Mutating a minibinder against a DUF1971 protein

The target is a DUF1971 domain-containing protein from Nisaea: MSTGTGARPALPPGAQHYSSSPRFTEVTVPAKLTGLHRTKPGVWGRLVVEEGALTFIEPGPAEYTDRLAAGEVEVIAPERPHRVAVDGPVVFLVEFYRE

The starting minibinder is: SEDERQDAVKARLKAAGGSGEAQAVRIFNMMTLFSDMGIPVSGSKAAPKEERELKREARELLKEARKERRKVKSPELKEVLTELIEMIRELIRQ

In silico complex, binder last:
């Protein structure tokens, strides 16, 4: 179930995939992802959920949250603080793009 | 640049090939995750505990990289893993 506001950020047309993380589970997810973090300038991410579910969170005055289930994707815009909340079974990975 | 260095290491891993390539690529991809996405939010009151946890994860990755270098037989793959190890060490020092 997605609870985010309106239109989401989209990858720029010129963005190129350059790396993907390994797959993670609820047991192997690094603290670097569950803690508040951001990407480098110019680095876009695609959070890809393959099994189960997790919650994508962008804190702020109007907190933005999206529950992602299997087959769903969240685009992560450069430099925006975010984290994932993992509260049950999941298999996911992150794809990285840069212009 | 740092991006150029990462790209060169990735290309060298693919060119070296052989037994251990897949594990070396996985370690490289974890290093890239820590470098490009795991940047703590500046000015946050993120506790010293969170910073220690992040560095611990990078040190665990370093141990994996060193173990893999000892395991692989290819001189070219060992050489690339040496460079990858140095990149991880630099990340920990940041």
């Amino acid at each position: 179930m997605s609870t985010g506001t309106g239109a989401r950020p989209a990858l720029p047309p010129g963005a190129q995939h350059y790396s993907s993380s390994p797959r993670f589970t609820e047991v192997t997810v690094p603290a670097k992802l569950t803690g508040l973090h951001r990407t480098k300038p110019g680095v876009w991410g695609r959070l890809v959920v393959e099994e189960g579910a997790l919650t994508f969170i962008e804190p702020g005055p109007a907190e933005y949250t999206d529950r992602l289930a299997a087959g769903e994707v969240e685009v992560i815009a450069p430099e925006r603080p975010h984290r994932v909340a993992v509260d049950g079974p999941v298999v996911f990975l992150v794809e990285f793009y840069r212009e | 640049s740092e991006d150029e260095r990462q790209d060169a290491v990735k290309a060298r891993l693919k060119a070296a090939g052989g037994s251990g390539e897949a594990q070396a690529v996985r370690i490289f991809n974890m290093m890239t995750l820590f470098s490009d996405m795991g940047i703590p939010v500046s000015g946050s009151k993120a506790a010293p505990k969170e910073e220690r946890e992040l560095k611990r994860e990078a040190r665990e990755l370093l141990k994996e990289a060193r173990k893999e270098r000892r395991k692989v037989k290819s001189p070219e793959l060992k050489e690339v893993l040496t460079e990858l190890i140095e990149m991880i060490r630099e990340l920990i020092r940041q």

All structures and binding outcomes here come from prediction, and none from measurement.

What happens when the starting design, our first parent sequence, takes E53S and E57Y together? Both glutamates lie in the binder's third helix against target A31, and E57 also touches target P30 and hydrogen bonds to the backbone of A31 and K32. The mutant ranks far worse. S53 only grazes the target, and Y57 keeps just the P30 contact. The lost hydrogen bonds are a plausible cause, though either mutation could be responsible.

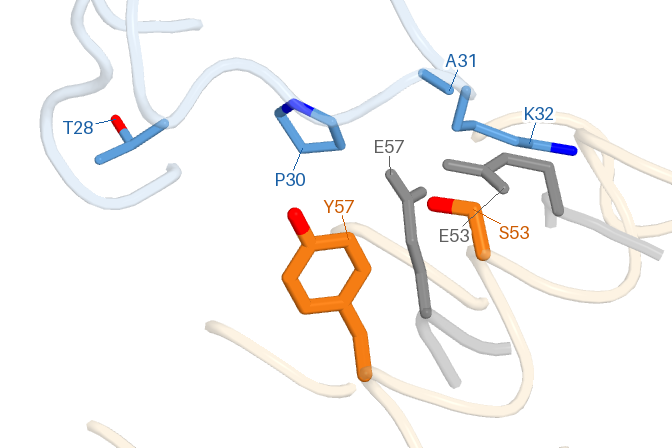
E57Y and E53S near target P30, A31 and K32, with old side chains gray, new ones orange and target residues blue. Only one of the repeated predictions is pictured each time, with dashes for its possible hydrogen bonds; the text follows the consensus of the predictions, so the two can differ.

How does the binder respond to K10F with R26G? K10, in its first helix, hydrogen bonds to the backbone of target Y18, while R26, in its second, rests against target P22. This pair ranks worse. F10 finds no lasting partner, and G26 hardly reaches P22. Phenylalanine's side chain cannot donate a hydrogen bond and glycine tends to loosen helices, so both may contribute.

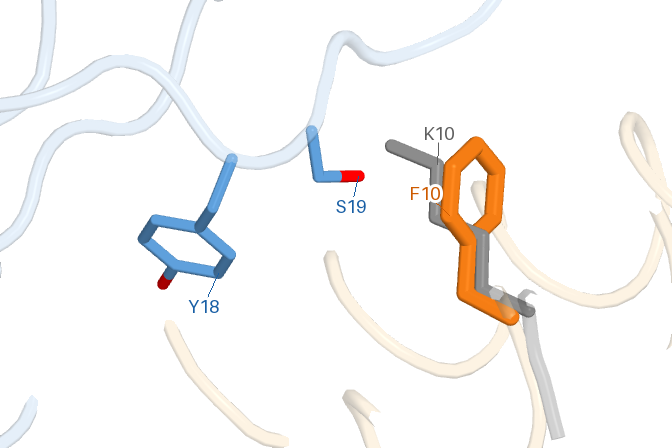
K10F beside target Y18 and S19.

What does a bulky ring do in the binder's loop, with I39W? The isoleucine lies against target R38 and K40 and makes a backbone-to-backbone hydrogen bond with R38. The ranking stays about the same. Tryptophan retains those interactions and adds target T39 and P41, which suggests that covering more surface here is of little value in itself.

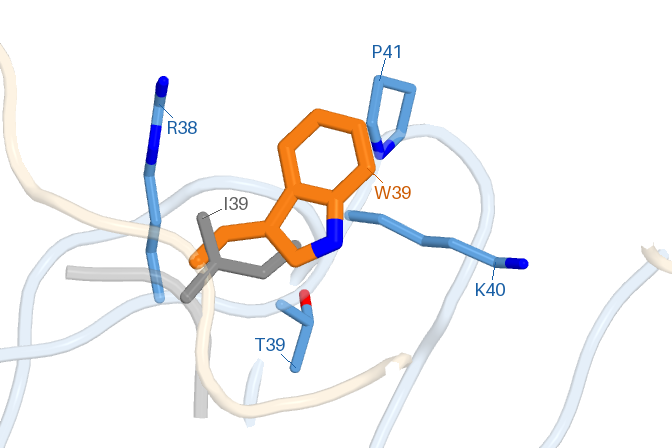
I39W with target R38, T39, K40 and P41.

What about tryptophan in the first helix, as D7W? Binder D7 forms a salt bridge with target R98. Here the mutant ranks worse. W7 makes no persistent contact, and binder D3 switches its salt bridge from target K40 to R98. The arginine probably prefers a carboxylate at position 7, and the shift by D3 does not appear to compensate.

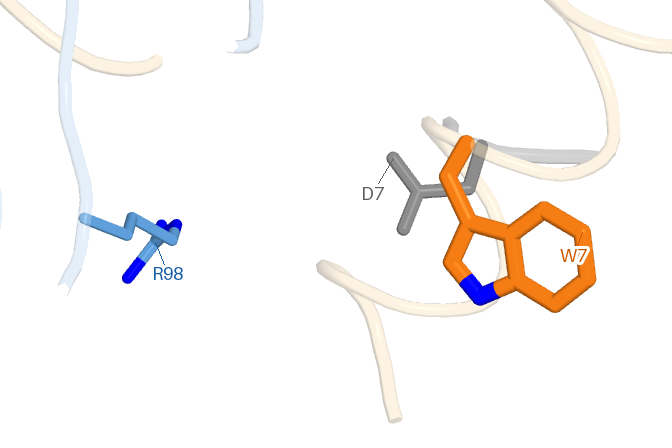
D7W opposite target R98.

Are two hydrophobic side chains interchangeable in M37L? Binder M37, in the second helix, nestles among target L33, T39, I76, V94 and F96. Leucine ranks far worse. It gains target K32 and H37 but loses T39, I76 and V94, and the binder's loop gives up its backbone bond to target R38. Methionine's long, flexible chain likely reaches deeper into this pocket than a branched one can.

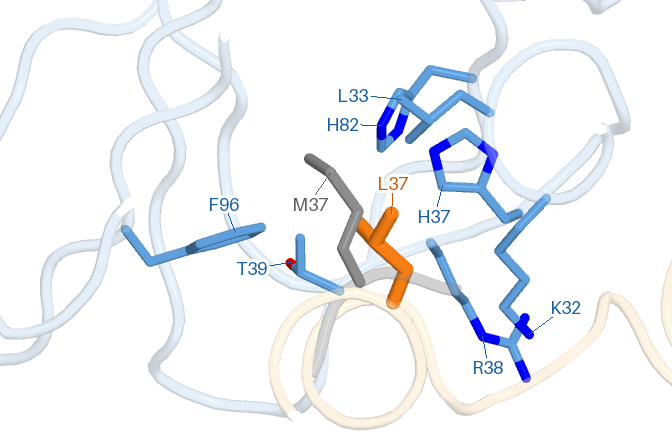
M37L among target K32, L33, H37, T39 and F96.

How much does the position of a branch matter in L33I? The binder's L33, also in the second helix, contacts target F24, F96 and the target's own L33. The mutant falls far below the parent sequence. Isoleucine keeps both phenylalanines and meets target S21, but loses the target leucine, while binder R26 leaves target P22. Branching next to the backbone seems to spoil a close fit.

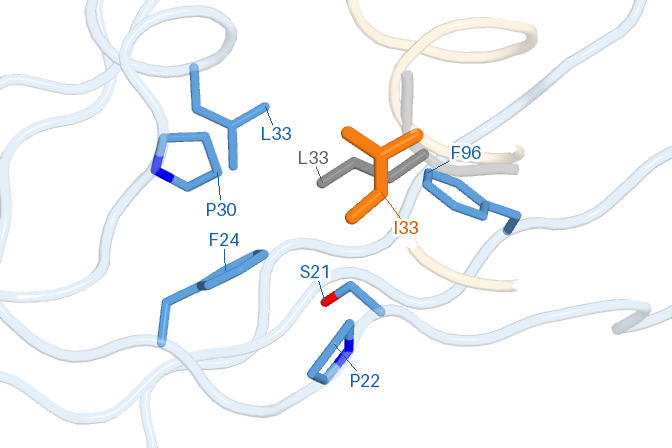
L33I with target S21, F24, L33 and F96.

What if the loop gets a small polar residue through I39S? Binder I39 touches target R38 and K40 and bonds to the R38 backbone. The ranking is essentially unchanged. Serine lets go of K40 but preserves the backbone bond, so a hydrophobic side chain appears unnecessary here.

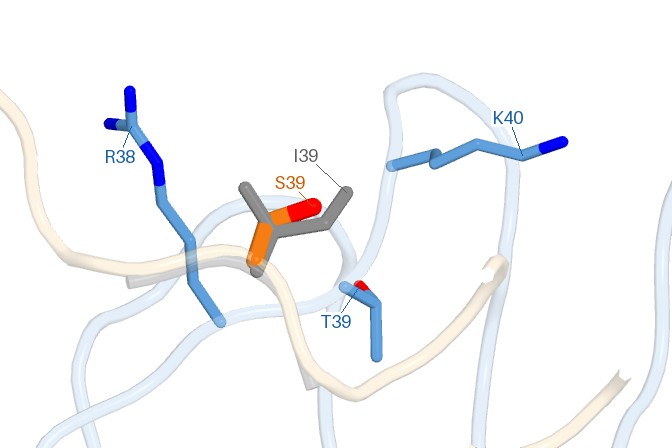
I39S beside target R38, T39 and K40.

How does the binder fare with L33S and P40E? Its L33 sits against target F24, L33 and F96, whereas P40, in the loop, only brushes target L36 and R38. This mutant ranks far worse, and the prediction cannot place it reliably on the target. Serine would leave a hydrophobic patch poorly covered, but removing the proline could also disturb the loop.

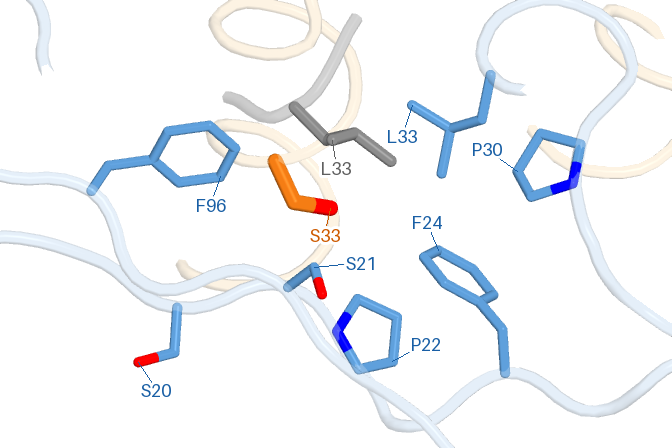
L33S near target F24, L33 and F96.

What comes of lengthening an acid with D3E? Binder D3, early in the first helix, has a salt bridge to target K40. The mutant ranks about level with the parent sequence. E3 drops that bridge and only skims target R98, while binder S35 picks up a hydrogen bond to K40. This particular salt bridge looks dispensable.

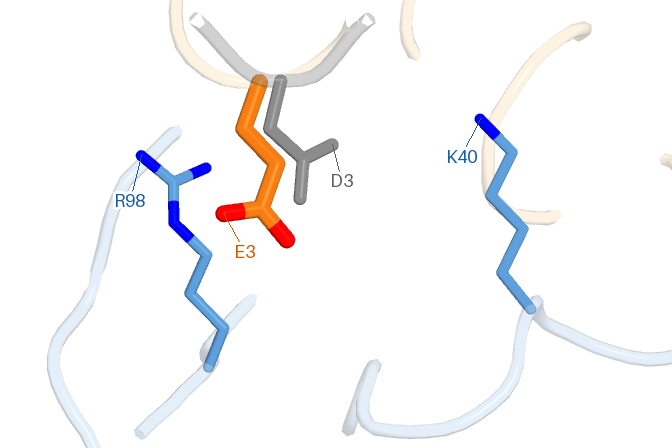
D3E with target K40 and R98.

And an acid in the second helix, M30E? Binder M30 lies over target P22 and F24. The result ranks far worse. E30 holds no consistent contact, and the binder's R26, L33 and E57 each lose an interaction too. Proline and phenylalanine offer a charge little in return for shedding its water, which probably unsettles the surrounding interface.

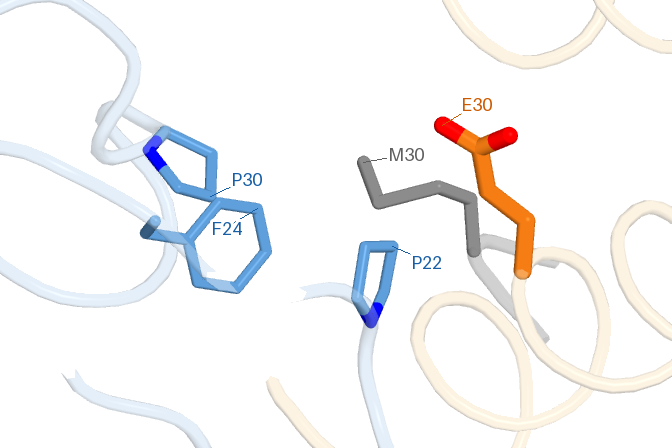
M30E near target P22, F24 and P30.

Where do R26M and I39D leave the design? Binder R26 leans on target P22, and I39 has its side-chain contacts with target R38 and K40 and its backbone bond to R38. Together they rank worse. M26 still meets P22, but D39 makes only faint contact and loses the backbone bond. That loss may matter, although its effect cannot be separated from that of removing the arginine.

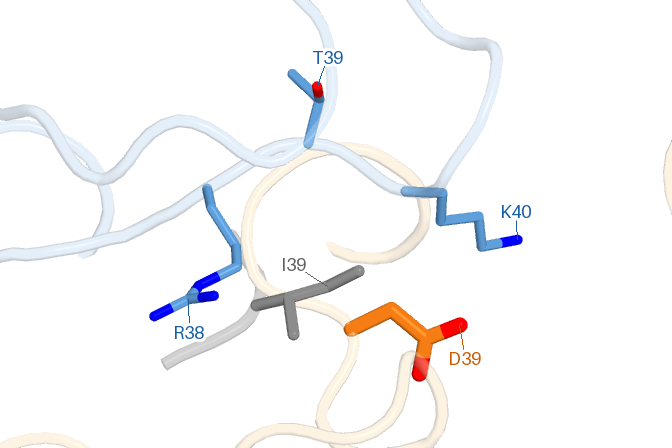
I39D beside target R38, T39 and K40.

What happens when L33I is paired with R26Q? In the parent sequence, the leucine meets target F24, L33 and F96, and the arginine meets target P22. The combination ranks far worse. I33 again trades the target leucine for S21, and Q26 scarcely touches P22. Since L33I alone causes a large drop, it is probably enough to explain this one.

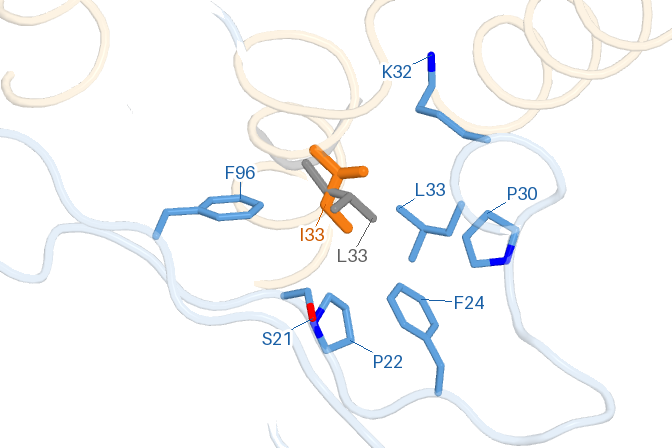
L33I among target S21, P22, F24, L33 and F96.

Does an aromatic ring make a difference in L54F? Binder L54, in the third helix, lies against target K32 and bonds to it through the backbone. The ranking hardly moves. F54 keeps the side-chain contact, and the hydrogen bond to K32 now comes from binder G38. Either side chain can presumably cover the lysine's hydrocarbon stem.

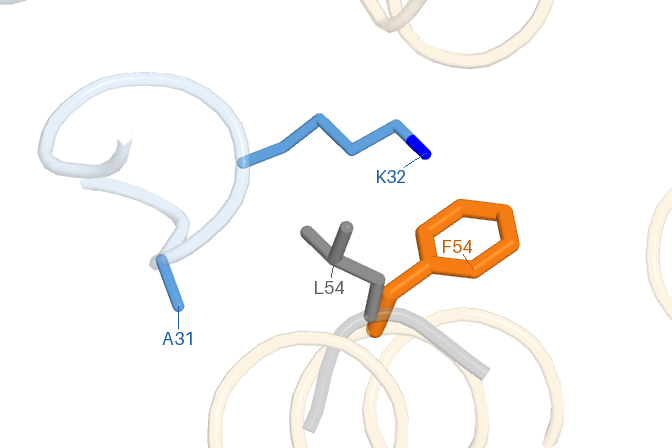
L54F next to target A31 and K32.

How does glutamate do in the loop, as I39E? Binder I39 sits by target R38 and K40, its backbone bonded to R38. This mutant ranks better and becomes the parent sequence. E39 keeps all those interactions. Binder S35 gains a hydrogen bond to target K40, G38 gains one to target K32, and M37 adds target H37, though D3 loses its bridge to K40. A negative charge plausibly suits the two basic neighbors, even without a modelled salt bridge from E39. Glutamate's length may also let it keep the backbone bond that is absent in the aspartate mutant.

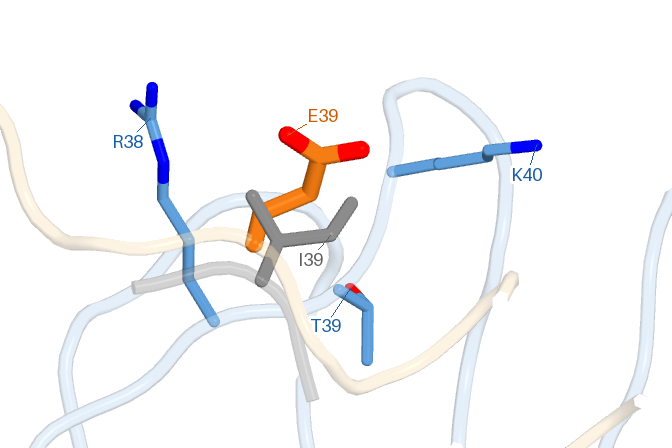
I39E with target R38, T39 and K40.

Does M37L behave differently with E39 in place? Binder M37 now contacts target L33, H37, T39, I76, V94 and F96. Once again, the mutant ranks far worse. Leucine retains H37, T39 and F96 but misses the rest. Losing I76 and V94 in both backgrounds supports the idea that this pocket needs methionine's reach.

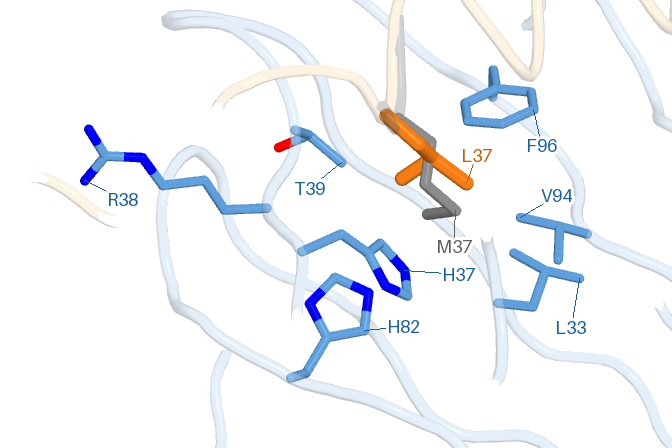
M37L among target L33, H37, T39, V94 and F96.

What follows from T32S and E53W, at two lightly engaged positions? Binder T32, in the second helix, just grazes target Y18 and S19, and E53 now does the same to target A31. The pair ranks far worse, with no dependable bound arrangement predicted. Tryptophan might crowd the target near A31, but the contacts do not explain the drop or show which mutation causes it.

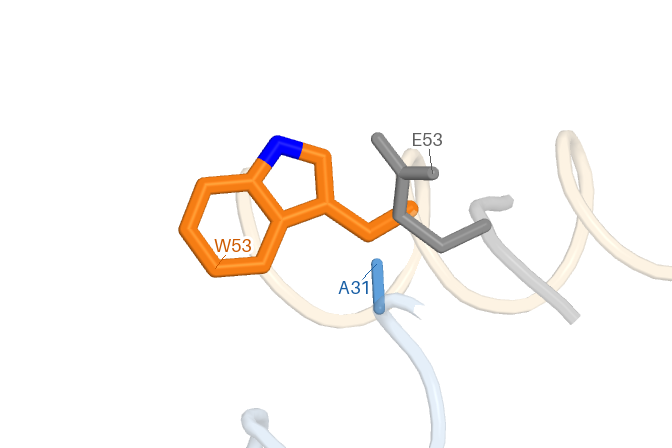
E53W near target A31.

What about T32V together with D36E? Binder T32 has only its light contact with target Y18 and S19. D36, in the same helix, hydrogen bonds to target Y18 and holds target K40 through both a salt bridge and a backbone bond. The mutant ranks better, and both mutations join I39E in the parent sequence. E36 preserves these bonds and also nestles against target Y18, V43 and F96, while V32 only brushes S19. Glutamate's extra methylene may add hydrophobic contact without sacrificing charge, but valine's greater preference for helices could also help, and neither mutation is tested alone.

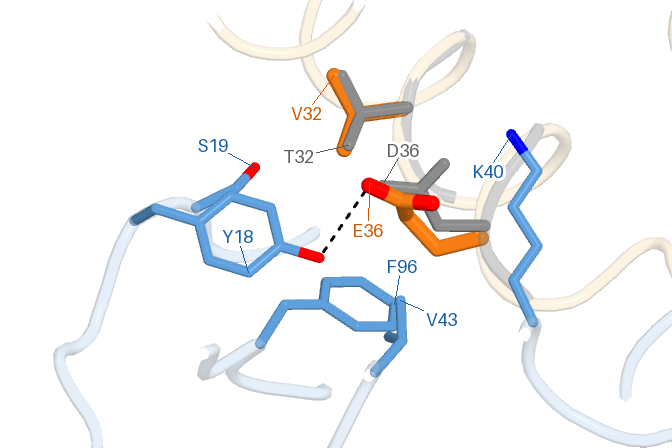
D36E and T32V with target Y18, S19, K40, V43 and F96.

How does L54F play out in this background? Binder L54 still rests against target K32, now without the hydrogen bond. The two designs rank about the same. F54 keeps that contact and binder M37 gains a backbone bond to K32, again suggesting that the ring brings no advantage. Leucine stays.

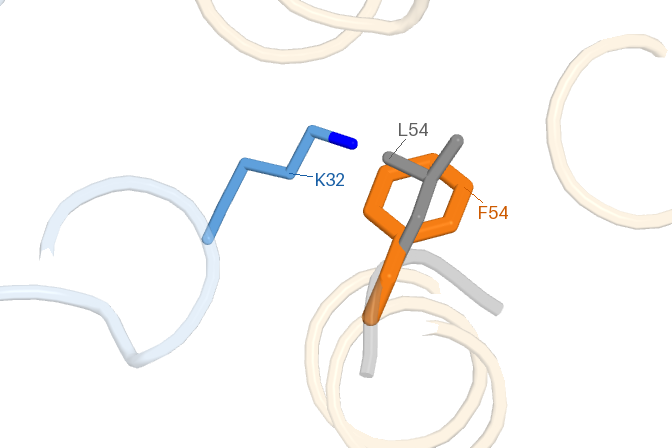
L54F beside target K32.

The best design carries T32V, D36E and I39E, and ranks far better than the start, with a confidently predicted interface: SEDERQDAVKARLKAAGGSGEAQAVRIFNMMVLFSEMGEPVSGSKAAPKEERELKREARELLKEARKERRKVKSPELKEVLTELIEMIRELIRQ

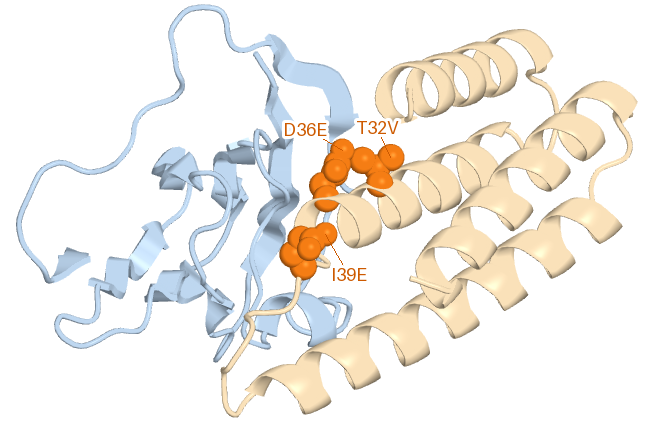
The final complex, with the target pale blue, the binder pale orange and the mutated side chains as orange spheres.

The predictions favor a closely fitted hydrophobic center on the binder's second helix: M30 over target P22 and F24, leucine at 33 against target F24, L33 and F96, and methionine at 37 reaching target I76 and V94. They disfavor a charge at 30, and even the conservative L33I and M37L rank far worse.

Around this center, they favor acids facing the target's basic residues: binder D7 for target R98, E39 beside target R38 and K40, and E36, tested only with V32, for target K40 and Y18. The loop's backbone bond to target R38 looks worth preserving, as do binder E57's bonds to the backbone of target A31 and K32, though E57 changes only alongside another mutation. Binder positions 3 and 54 tolerate the replacements tried. Added aromatic bulk is best avoided as a route to higher predicted affinity, since no mutant that introduces it ranks better.